The target is a DUF7079 domain-containing protein from Gammaproteobacteria.

Target sequence (possibly a single domain): MNNQFTDIDLCEALSTIFVDNEVDYEEIASVVKYFSIEHAKTVFFEWVAPVCYTNGFTPVPYIWTVFEREQLWEDIQSFHKQRAMAGIVGKIKTKIKLFLLRKYFEDDWKKLQRSLTVLSN

Starting minibinder: SRWLLSRQVRVALREVQIKAYYEIMRLKAEGASKEELRRIAADAMDEAERRFLQVLEENRPSPSLERMLRRLKRRLREKIYEFLEAVIQ

Here is the predicted structure of the unmutated complex.
């Protein structure tokens, strides 16, 4: 079965968790089902969450309603590059950030995971 | 697919939001009244509706998918309006 979705598509779909007031997990699951659960989980917690999490916490009154696909991908690539090039203090800070993001967004992931189970049945 | 349809709505409405944002910012810098800026926001809401209807016309989704898309459009329009009002303040 040929999957038309790429990692860029996966990131875009997952990013809606950080912008929608009422998240449609079936919409997201319709993309995620074409990837391994382990890869999708890594992308959600280690690629998307660290780039997108501030959207709900910014003190600025202006919040974009949708992450732009190409800019999101560029921000993710920039994050990976920054993480790879960081010194030991930066790497530790990033590890702490990812740990906190995993705890904070675990319930959102579980809701998505439930939708994946429904689709596979 | 569900995502491909919802994505078209999201992209269309984001384009409306961005265009309205820059038009409001330009007119605000030129000293436009809040009434004028709110007119730009109202026009953006009308354009969002037109873009949404075009997605429905081009894709002819099933009734259940259309209901989902209408809910998404309603939520996005509300967020865009709130965003534009905040920019106007």
């Amino acid at each position: 079965m040929n999957n038309q979705f790429t990692d860029i598509d996966l990131c875009e779909a997952l990013s809606t968790i950080f912008v929608d007031n009422e998240v449609d997990y079936e919409e997201i699951a319709s993309v995620v089902k074409y990837f391994s659960i382990e890869h999708a989980k890594t992308v959600f917690f280690e690629w998307v969450a660290p780039v997108c999490y501030t959207n709900g916490f910014t003190p600025v009154p202006y919040i974009w309603t949708v992450f732009e696909r190409e800019q999101l991908w560029e921000d993710i690539q920039s994050f990976h590059k920054q993480r790879a090039m960081a010194g030991i203090v930066g790497k530790i800070k990033t590890k702490i950030k990812l740990f906190l993001l995993r705890k904070y967004f675990e319930d959102d992931w579980k809701k998505l995971q439930r939708s994946l189970t429904v689709l596979s049945n | 697919s569900r995502w491909l349809l919802s994505r078209q709505v999201r992209v269309a409405l984001r384009e409306v939001q961005i265009k309205a944002y820059y038009e409001i910012m330009r007119l605000k810098a030129e000293g436009a009244s809040k009434e004028e800026l709110r007119r730009i926001a109202a026009d953006a809401m009308d354009e969002a509706e037109r873009r949404f209807l075009q997605v429905l016309e081009e894709n002819r989704p099933s009734p259940s998918l259309e209901r989902m898309l209408r809910r998404l459009k309603r939520r996005l329009r509300e967020k865009i309006y709130e965003f534009l009002e905040a920019v106007i303040q």

All structures and binding outcomes here came from computation, and none was measured.

## Step 1: Leu13 to Phe, Glu58 to Asp

Neither Leu13 on binder helix 1 nor Glu58 on helix 2 touched the target consistently. Mutating both was computed to be favorable, and the variant became the baseline. The new residues made no steady contact either, and binder Gln17 stopped resting against target Trp64, so the contacts did not explain the gain.

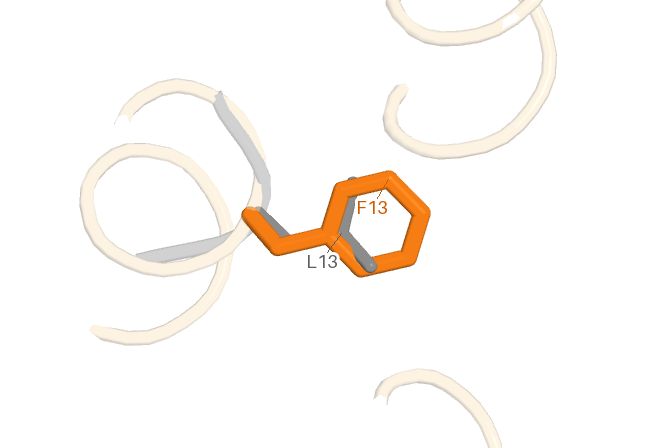
Leu13 to Phe, with the old side chain gray and the new one orange; target residues, blue in other close-ups, are too distant to appear. These views use one predicted model apiece and draw its polar contacts as dashes; some don't hold up in repeat predictions, and the text doesn't count them.

## Step 2: Gln17 to Ala

Gln17, on binder helix 1, lay against target Thr65 and hydrogen-bonded to it. The modelled interface improved with alanine, which was carried forward. Ala17 packed against target Trp64, while binder Arg10 gained packing and hydrogen bonds with target Thr65. The shorter side chain probably let this target loop settle against the helix.

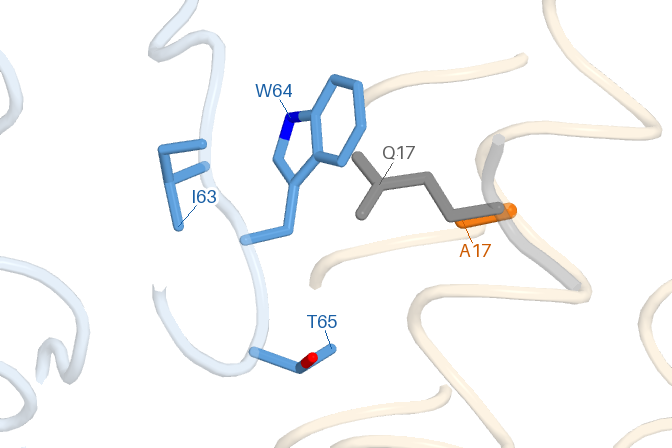
Gln17 to Ala beside target Ile63, Trp64 and Thr65.

## Step 3: Ser6 to Lys

Binder Ser6, in helix 1, touched target Glu27 and formed a hydrogen bond with it. Lysine was predicted to diminish binding sharply, so the baseline stood. The variant could not be placed reliably on the target. Although its charge complements glutamate, lysine may have been too long for the space.

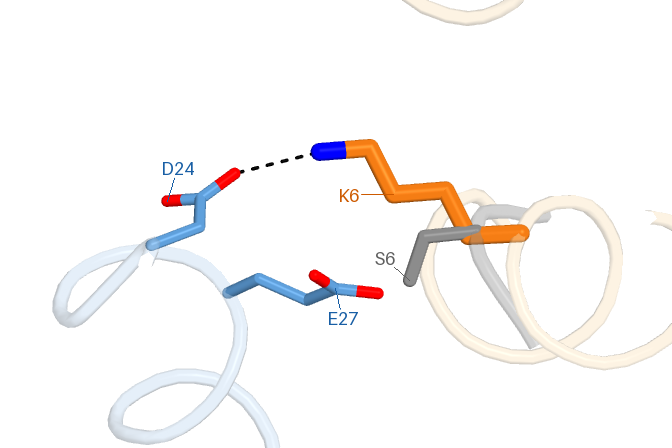
Ser6 to Lys near target Asp24 and Glu27.

## Step 4: Val11 to Tyr, Lys79 to Gln

Binder Val11 on helix 1 only grazed target Val66. Lys79, on binder helix 3, hydrogen-bonded to the backbone of target Val19 and Trp64 and leaned on that tryptophan. The pair was computed to be strongly unfavorable and was dropped. No dependable binding arrangement emerged. Either tyrosine's bulk or the loss of lysine's bonds could have been responsible.

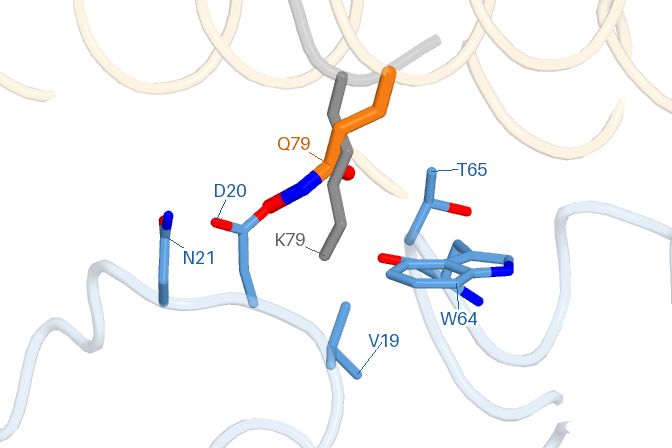
Lys79 to Gln with target Val19, Asp20 and Trp64.

## Step 5: Arg7 to Lys, Arg14 to Ser

On binder helix 1, Arg7 formed a salt bridge with target Glu12, close to the like-charged target Arg69. Binder Arg14 bonded to the backbone of target Val66 and Phe67 and lay against Val66 and Glu68. The modelled interface deteriorated greatly, and both arginines stayed.

Lys7 preserved the salt bridge, but Ser14 merely brushed target Trp64 and Thr65. Binder Trp3 also lost target Phe5, while binder Arg2 picked up target Ser30. Serine's short reach was a plausible cause, though the mutations were not separated.

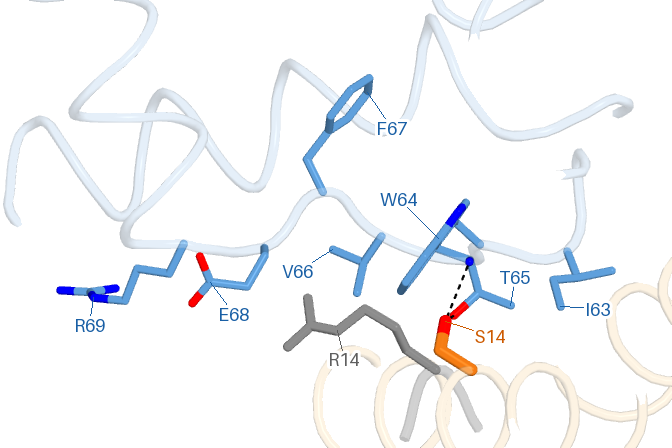
Arg14 to Ser along the target stretch from Ile63 to Arg69.

## Step 6: Arg75 to Tyr, Lys79 to Leu

From binder helix 3, Arg75 made a salt bridge to target Asp20 and touched Glu22, while binder Lys79 held the target backbone at Val19 and Trp64. Replacing both was predicted to diminish binding severely, and neither change was kept. The complex had no trustworthy geometry, perhaps because these uncharged residues suited the acidic loop poorly.

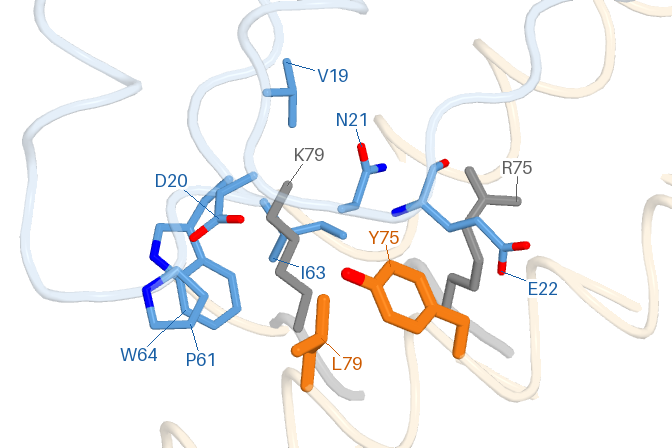
Arg75 to Tyr and Lys79 to Leu near target Val19, Asp20, Glu22 and Trp64.

## Step 7: Arg10 to His, Arg75 to His

Arg10 on binder helix 1 formed salt bridges with target Asp20 and Glu27, hydrogen-bonded with Thr65 and touched Thr16 and Val66. Binder Arg75 also paired with target Asp20. The histidines were computed to be highly unfavorable, leaving the baseline unchanged. The binder's position became uncertain. Histidine, shorter and mostly neutral, probably could not sustain those salt bridges.

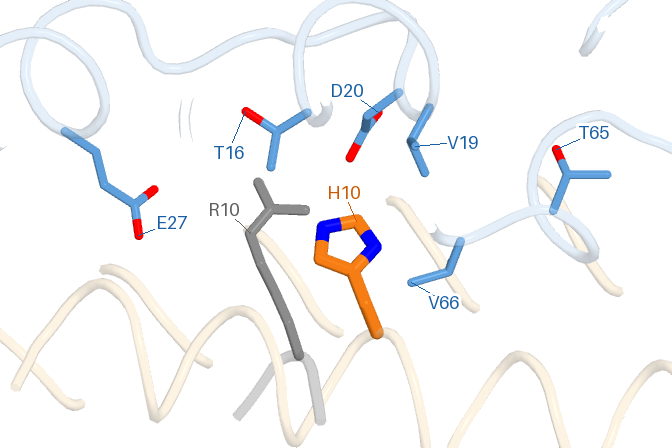
Arg10 to His among target Thr16, Asp20, Glu27 and Thr65.

## Step 8: Arg7 to Tyr, Arg10 to Ala

Binder Arg7 paired with target Glu12, and binder Arg10 linked target Asp20, Glu27 and Thr65. With both replaced, the modelled interface deteriorated badly, and the variant was discarded. No reliable complex was predicted, plausibly because helix 1 had lost much of its charge complementarity.

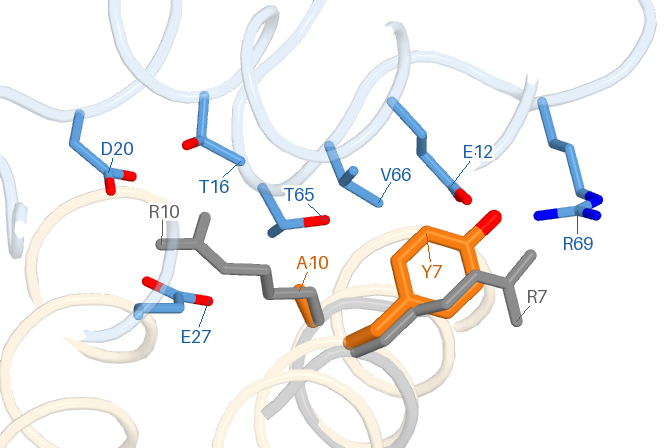
Arg7 to Tyr and Arg10 to Ala, overlaid on the baseline pose, with target Glu12, Asp20 and Glu27.

## Step 9: Ser6 to Asn

Binder Ser6 still hydrogen-bonded to target Glu27. Asparagine was computed to be very unfavorable, so serine remained. The model could not settle on a placement. Since asparagine can also donate hydrogen bonds, this result and the lysine one suggested a size limit.

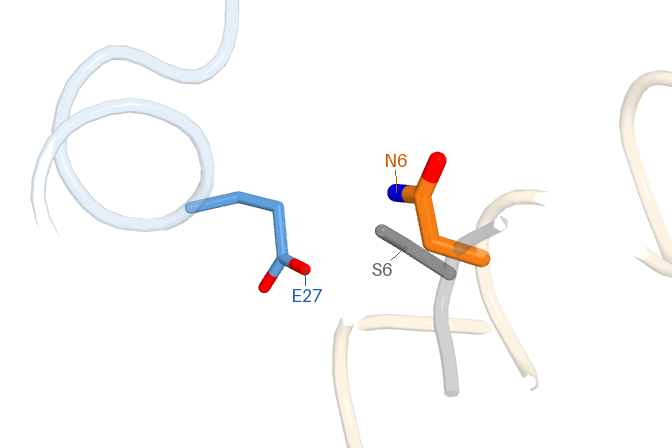
Ser6 to Asn beside target Glu27.

## Step 10: Lys79 to Met

Binder Lys79 lay along target Trp64 and bonded to the backbone there and at Val19. Methionine was predicted to diminish binding greatly and was not adopted. Met79 touched target Ile63 instead, and binder Arg10 lost its hold on target Thr65. Methionine has a similar shape but no amino group, so lysine's charged, hydrogen-bonding tip likely mattered.

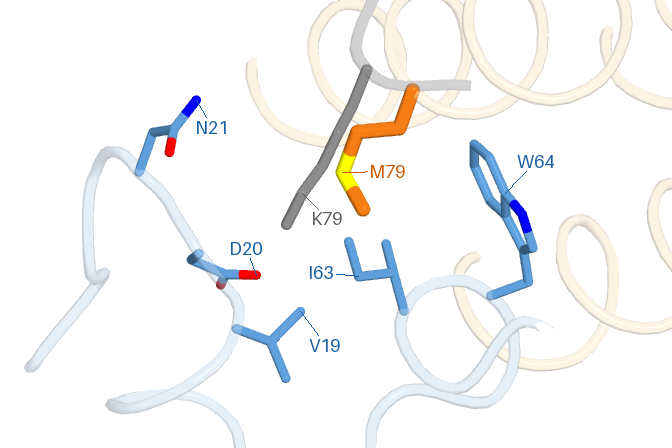
Lys79 to Met with target Val19, Ile63 and Trp64.

## Step 11: Arg2 to Glu

At the start of binder helix 1, Arg2 formed salt bridges with target Asp24 and Glu26 and rested against Glu26 and Glu27. The modelled interface deteriorated steeply on reversing the charge, and the baseline held. Glu2 touched only target Ser30, probably because the acidic patch repelled it.

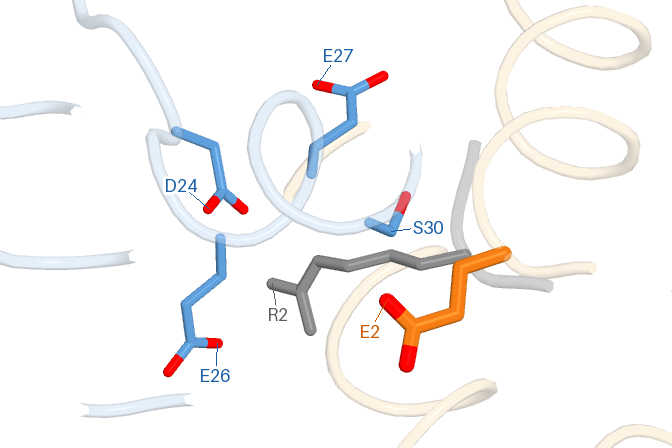
Arg2 to Glu near target Asp24, Glu26, Glu27 and Ser30.

## Step 12: Arg2 to Ile, Phe83 to Lys

Binder Arg2 faced that same acidic patch, and Phe83 on binder helix 3 contacted target Trp64. Together, the mutations were predicted to boost binding, and both entered the baseline.

Ile2 fitted against target Glu26, Glu27 and Ser30, and Lys83 kept the contact with target Trp64. Binder Ile18, Tyr21 and Tyr22 gained packing against target Pro61, Trp64 and Tyr62, respectively. Better seating on this loop may have outweighed the lost salt bridges, but neither mutation could be credited alone.

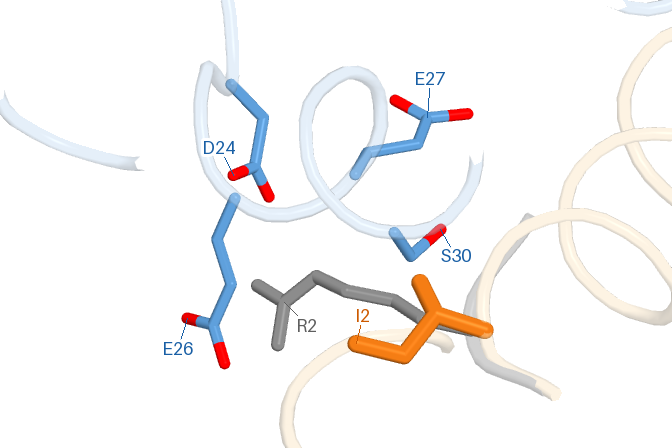
Arg2 to Ile near target Asp24, Glu26, Glu27 and Ser30.

## Step 13: Trp3 to Asp, Ile18 to Thr

Trp3 on binder helix 1 nestled among target Phe5, Glu12, Ala13, Thr16, Glu27 and Val31, its backbone bonding to Ser30. Farther along, binder Ile18 met target Pro61 and Tyr62. The combination was computed to be deeply unfavorable and was set aside. No credible pose remained. Aspartate likely left the tryptophan's pocket unfilled and brought negative charge near glutamates, although Thr18 may have contributed.

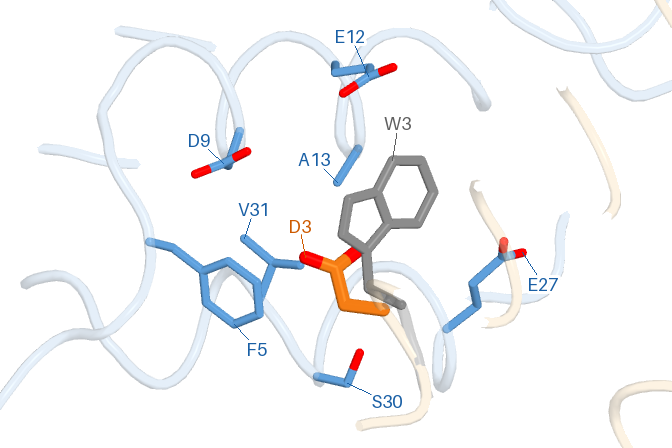
Trp3 to Asp, overlaid on the baseline pose, with target Phe5, Glu12, Ala13, Glu27 and Val31.

## Step 14: Ser1 to His, Arg10 to Leu

The binder's terminal Ser1 skimmed target Gln4, Phe5 and Ser30, whereas its Arg10 engaged target Asp20, Glu27 and Thr65. This pair was predicted to diminish binding drastically, so the baseline stayed. The binding mode was unresolved. A hydrocarbon side chain between carboxylates seemed the likelier problem, though leucine was not tested alone.

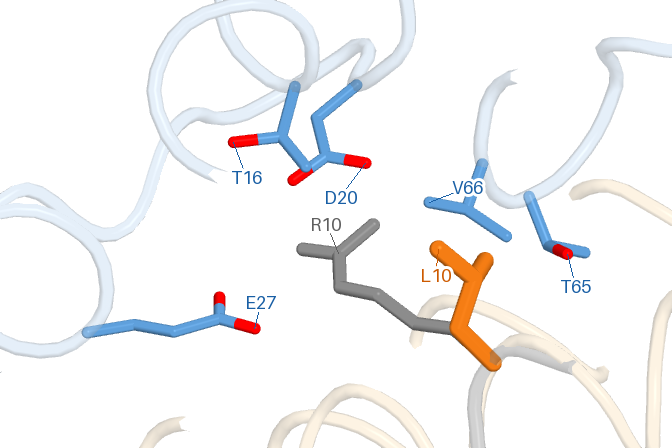
Arg10 to Leu, overlaid on the baseline pose, with target Asp20, Glu27 and Thr65.

## Step 15: Arg7 to Lys, Phe13 to Val

Binder Arg7 paired with target Glu12, and binder Phe13 made only glancing contact with target Thr65. The modelled interface deteriorated substantially, and both mutations were dropped. Each new residue kept its predecessor's contacts, yet binder Tyr22 lost its packing and hydrogen bond with target Tyr62. A subtle shift of the helix was possible, but the local contacts did not explain so large an effect.

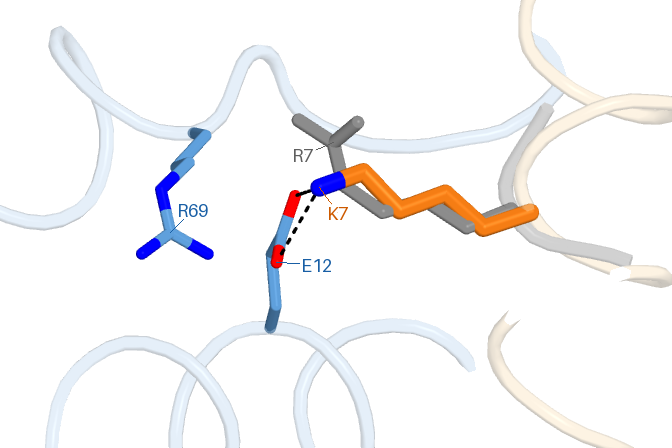
Arg7 to Lys with target Glu12 and Arg69.

## Step 16: Ala17 to Glu

Binder Ala17 sat against target Trp64. Glutamate was computed to be strongly unfavorable, and alanine was retained. Glu17 touched target Trp64 and hydrogen-bonded to Tyr62 and Thr65, and nearby binder residues gained packing. However, binder Arg10 lost the target Thr65 contacts it had acquired in step 2. Like glutamine, glutamate appeared to claim Thr65 at the arginine's expense, a cost the added contacts did not repay.

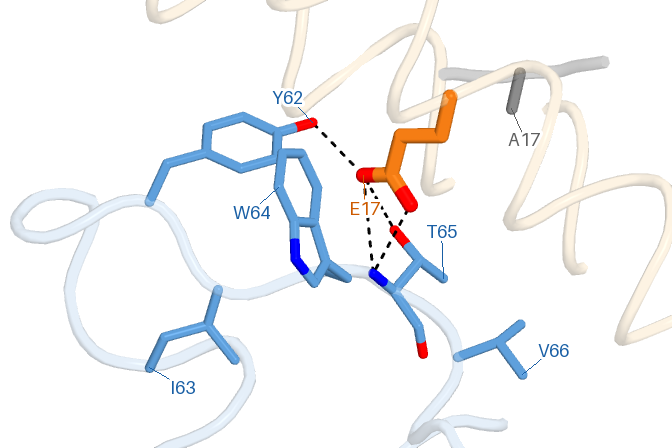
Ala17 to Glu beside target Tyr62, Trp64 and Thr65.

## Step 17: Arg10 to Tyr, Arg14 to Gln

Binder Arg10 bridged target Asp20 and Glu27, while binder Arg14 touched target Tyr62 and Glu68 and bonded to the backbone of Val66 and Phe67. Swapping both was predicted to diminish binding heavily, so the arginines remained. The model gave no convincing placement, probably because the neutral replacements could not reproduce this polar network.

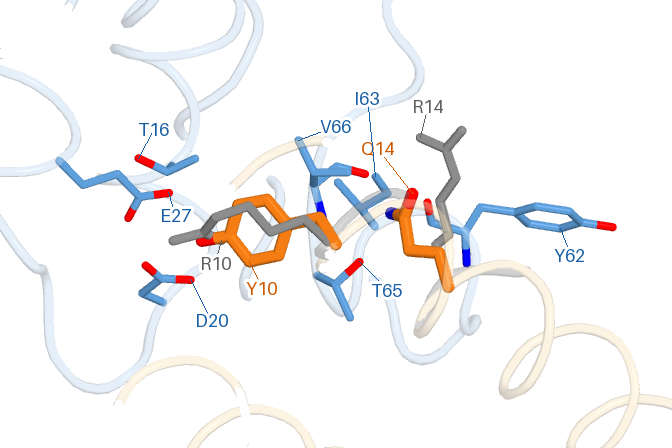
Arg10 to Tyr and Arg14 to Gln, overlaid on the baseline pose, with target Asp20, Glu27, Tyr62 and Val66.

## Step 18: Met68 to Arg, Arg75 to Ile

On binder helix 3, Met68 touched target Glu27, and Arg75 paired with target Asp20 and bonded to the backbone of Glu22. The modelled interface deteriorated, though less than in the other setbacks, and the baseline was kept. Ile75 had no steady contact, while binder Arg68 and Arg71 formed salt bridges with target Asp24 and Glu22, respectively. These apparently did not make up for losing Arg75.

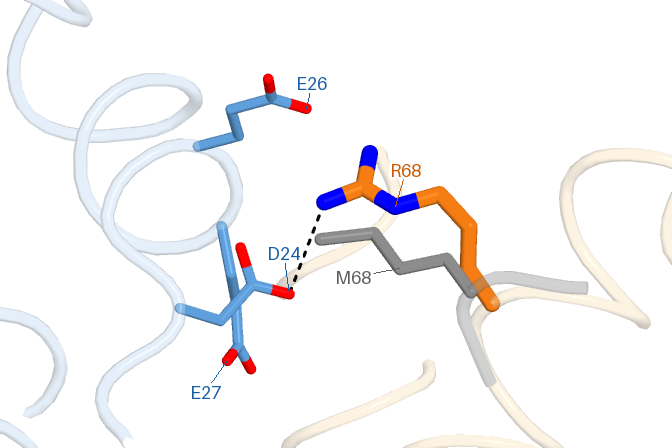
Met68 to Arg near target Asp24, Glu26 and Glu27.

## Step 19: Ile18 to Tyr, Lys79 to Trp

Binder Ile18 rested on target Pro61 and Tyr62, and binder Lys79 bonded to the target backbone at Val19 and Trp64. The aromatic pair was computed to be highly unfavorable and was not kept. Tyr18 only brushed target Tyr62 and Ile63. Trp79 spread across target Val19, Asp20, Asn21 and Trp64 without lysine's hydrogen bonds, and binder Trp3, Leu4 and Arg10 lost contacts. The added bulk may have displaced helix 1.

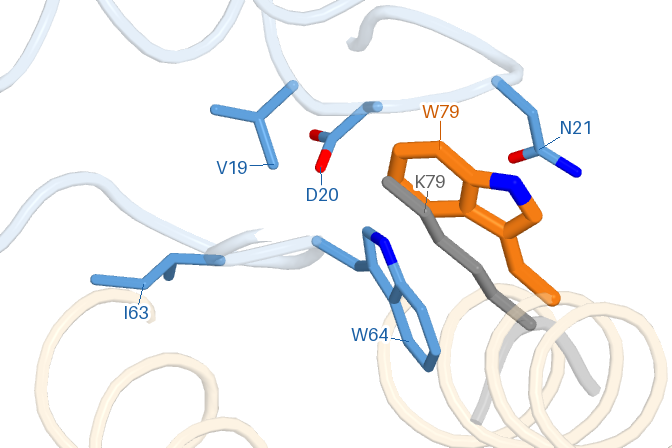
Lys79 to Trp with target Val19, Asp20, Asn21 and Trp64.

## The resulting design

The best design came from step 12 and carried Arg2 to Ile, Leu13 to Phe, Gln17 to Ala, Glu58 to Asp and Phe83 to Lys. Its interface was modelled with confidence and computed to be far more favorable than the starting one.

Final sequence: SIWLLSRQVRVAFREVAIKAYYEIMRLKAEGASKEELRRIAADAMDEAERRFLQVLEDNRPSPSLERMLRRLKRRLREKIYEKLEAVIQ

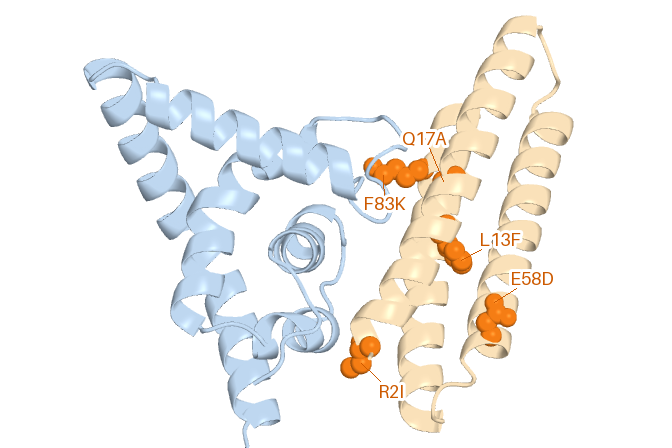
The whole final complex, with the target pale blue, the binder pale orange and side chains that differ from the start as orange spheres.

## What this target wants

The predictions favored a binder that matched the target's acidic surface with long, positive side chains while fitting closely against its Pro61 to Glu68 loop. Binder Arg10 was central, joining target Asp20, Glu27 and Thr65. Binder Arg7 and Arg75 added salt bridges, Arg14 and Lys79 hydrogen-bonded to the target backbone, and Trp3 supplied a large aromatic anchor. Of these, only Lys79 was mutated alone, so the evidence for the others was less direct.

Small side chains were preferred at binder positions 6 and 17, with serine facing target Glu27 and alanine facing target Trp64. Binder position 2 accepted hydrophobic isoleucine, at least alongside Lys83. The predictions argued against negative charge at position 2, longer side chains at 6 or 17, and trading the hydrogen bonds of Lys79 for hydrophobic bulk.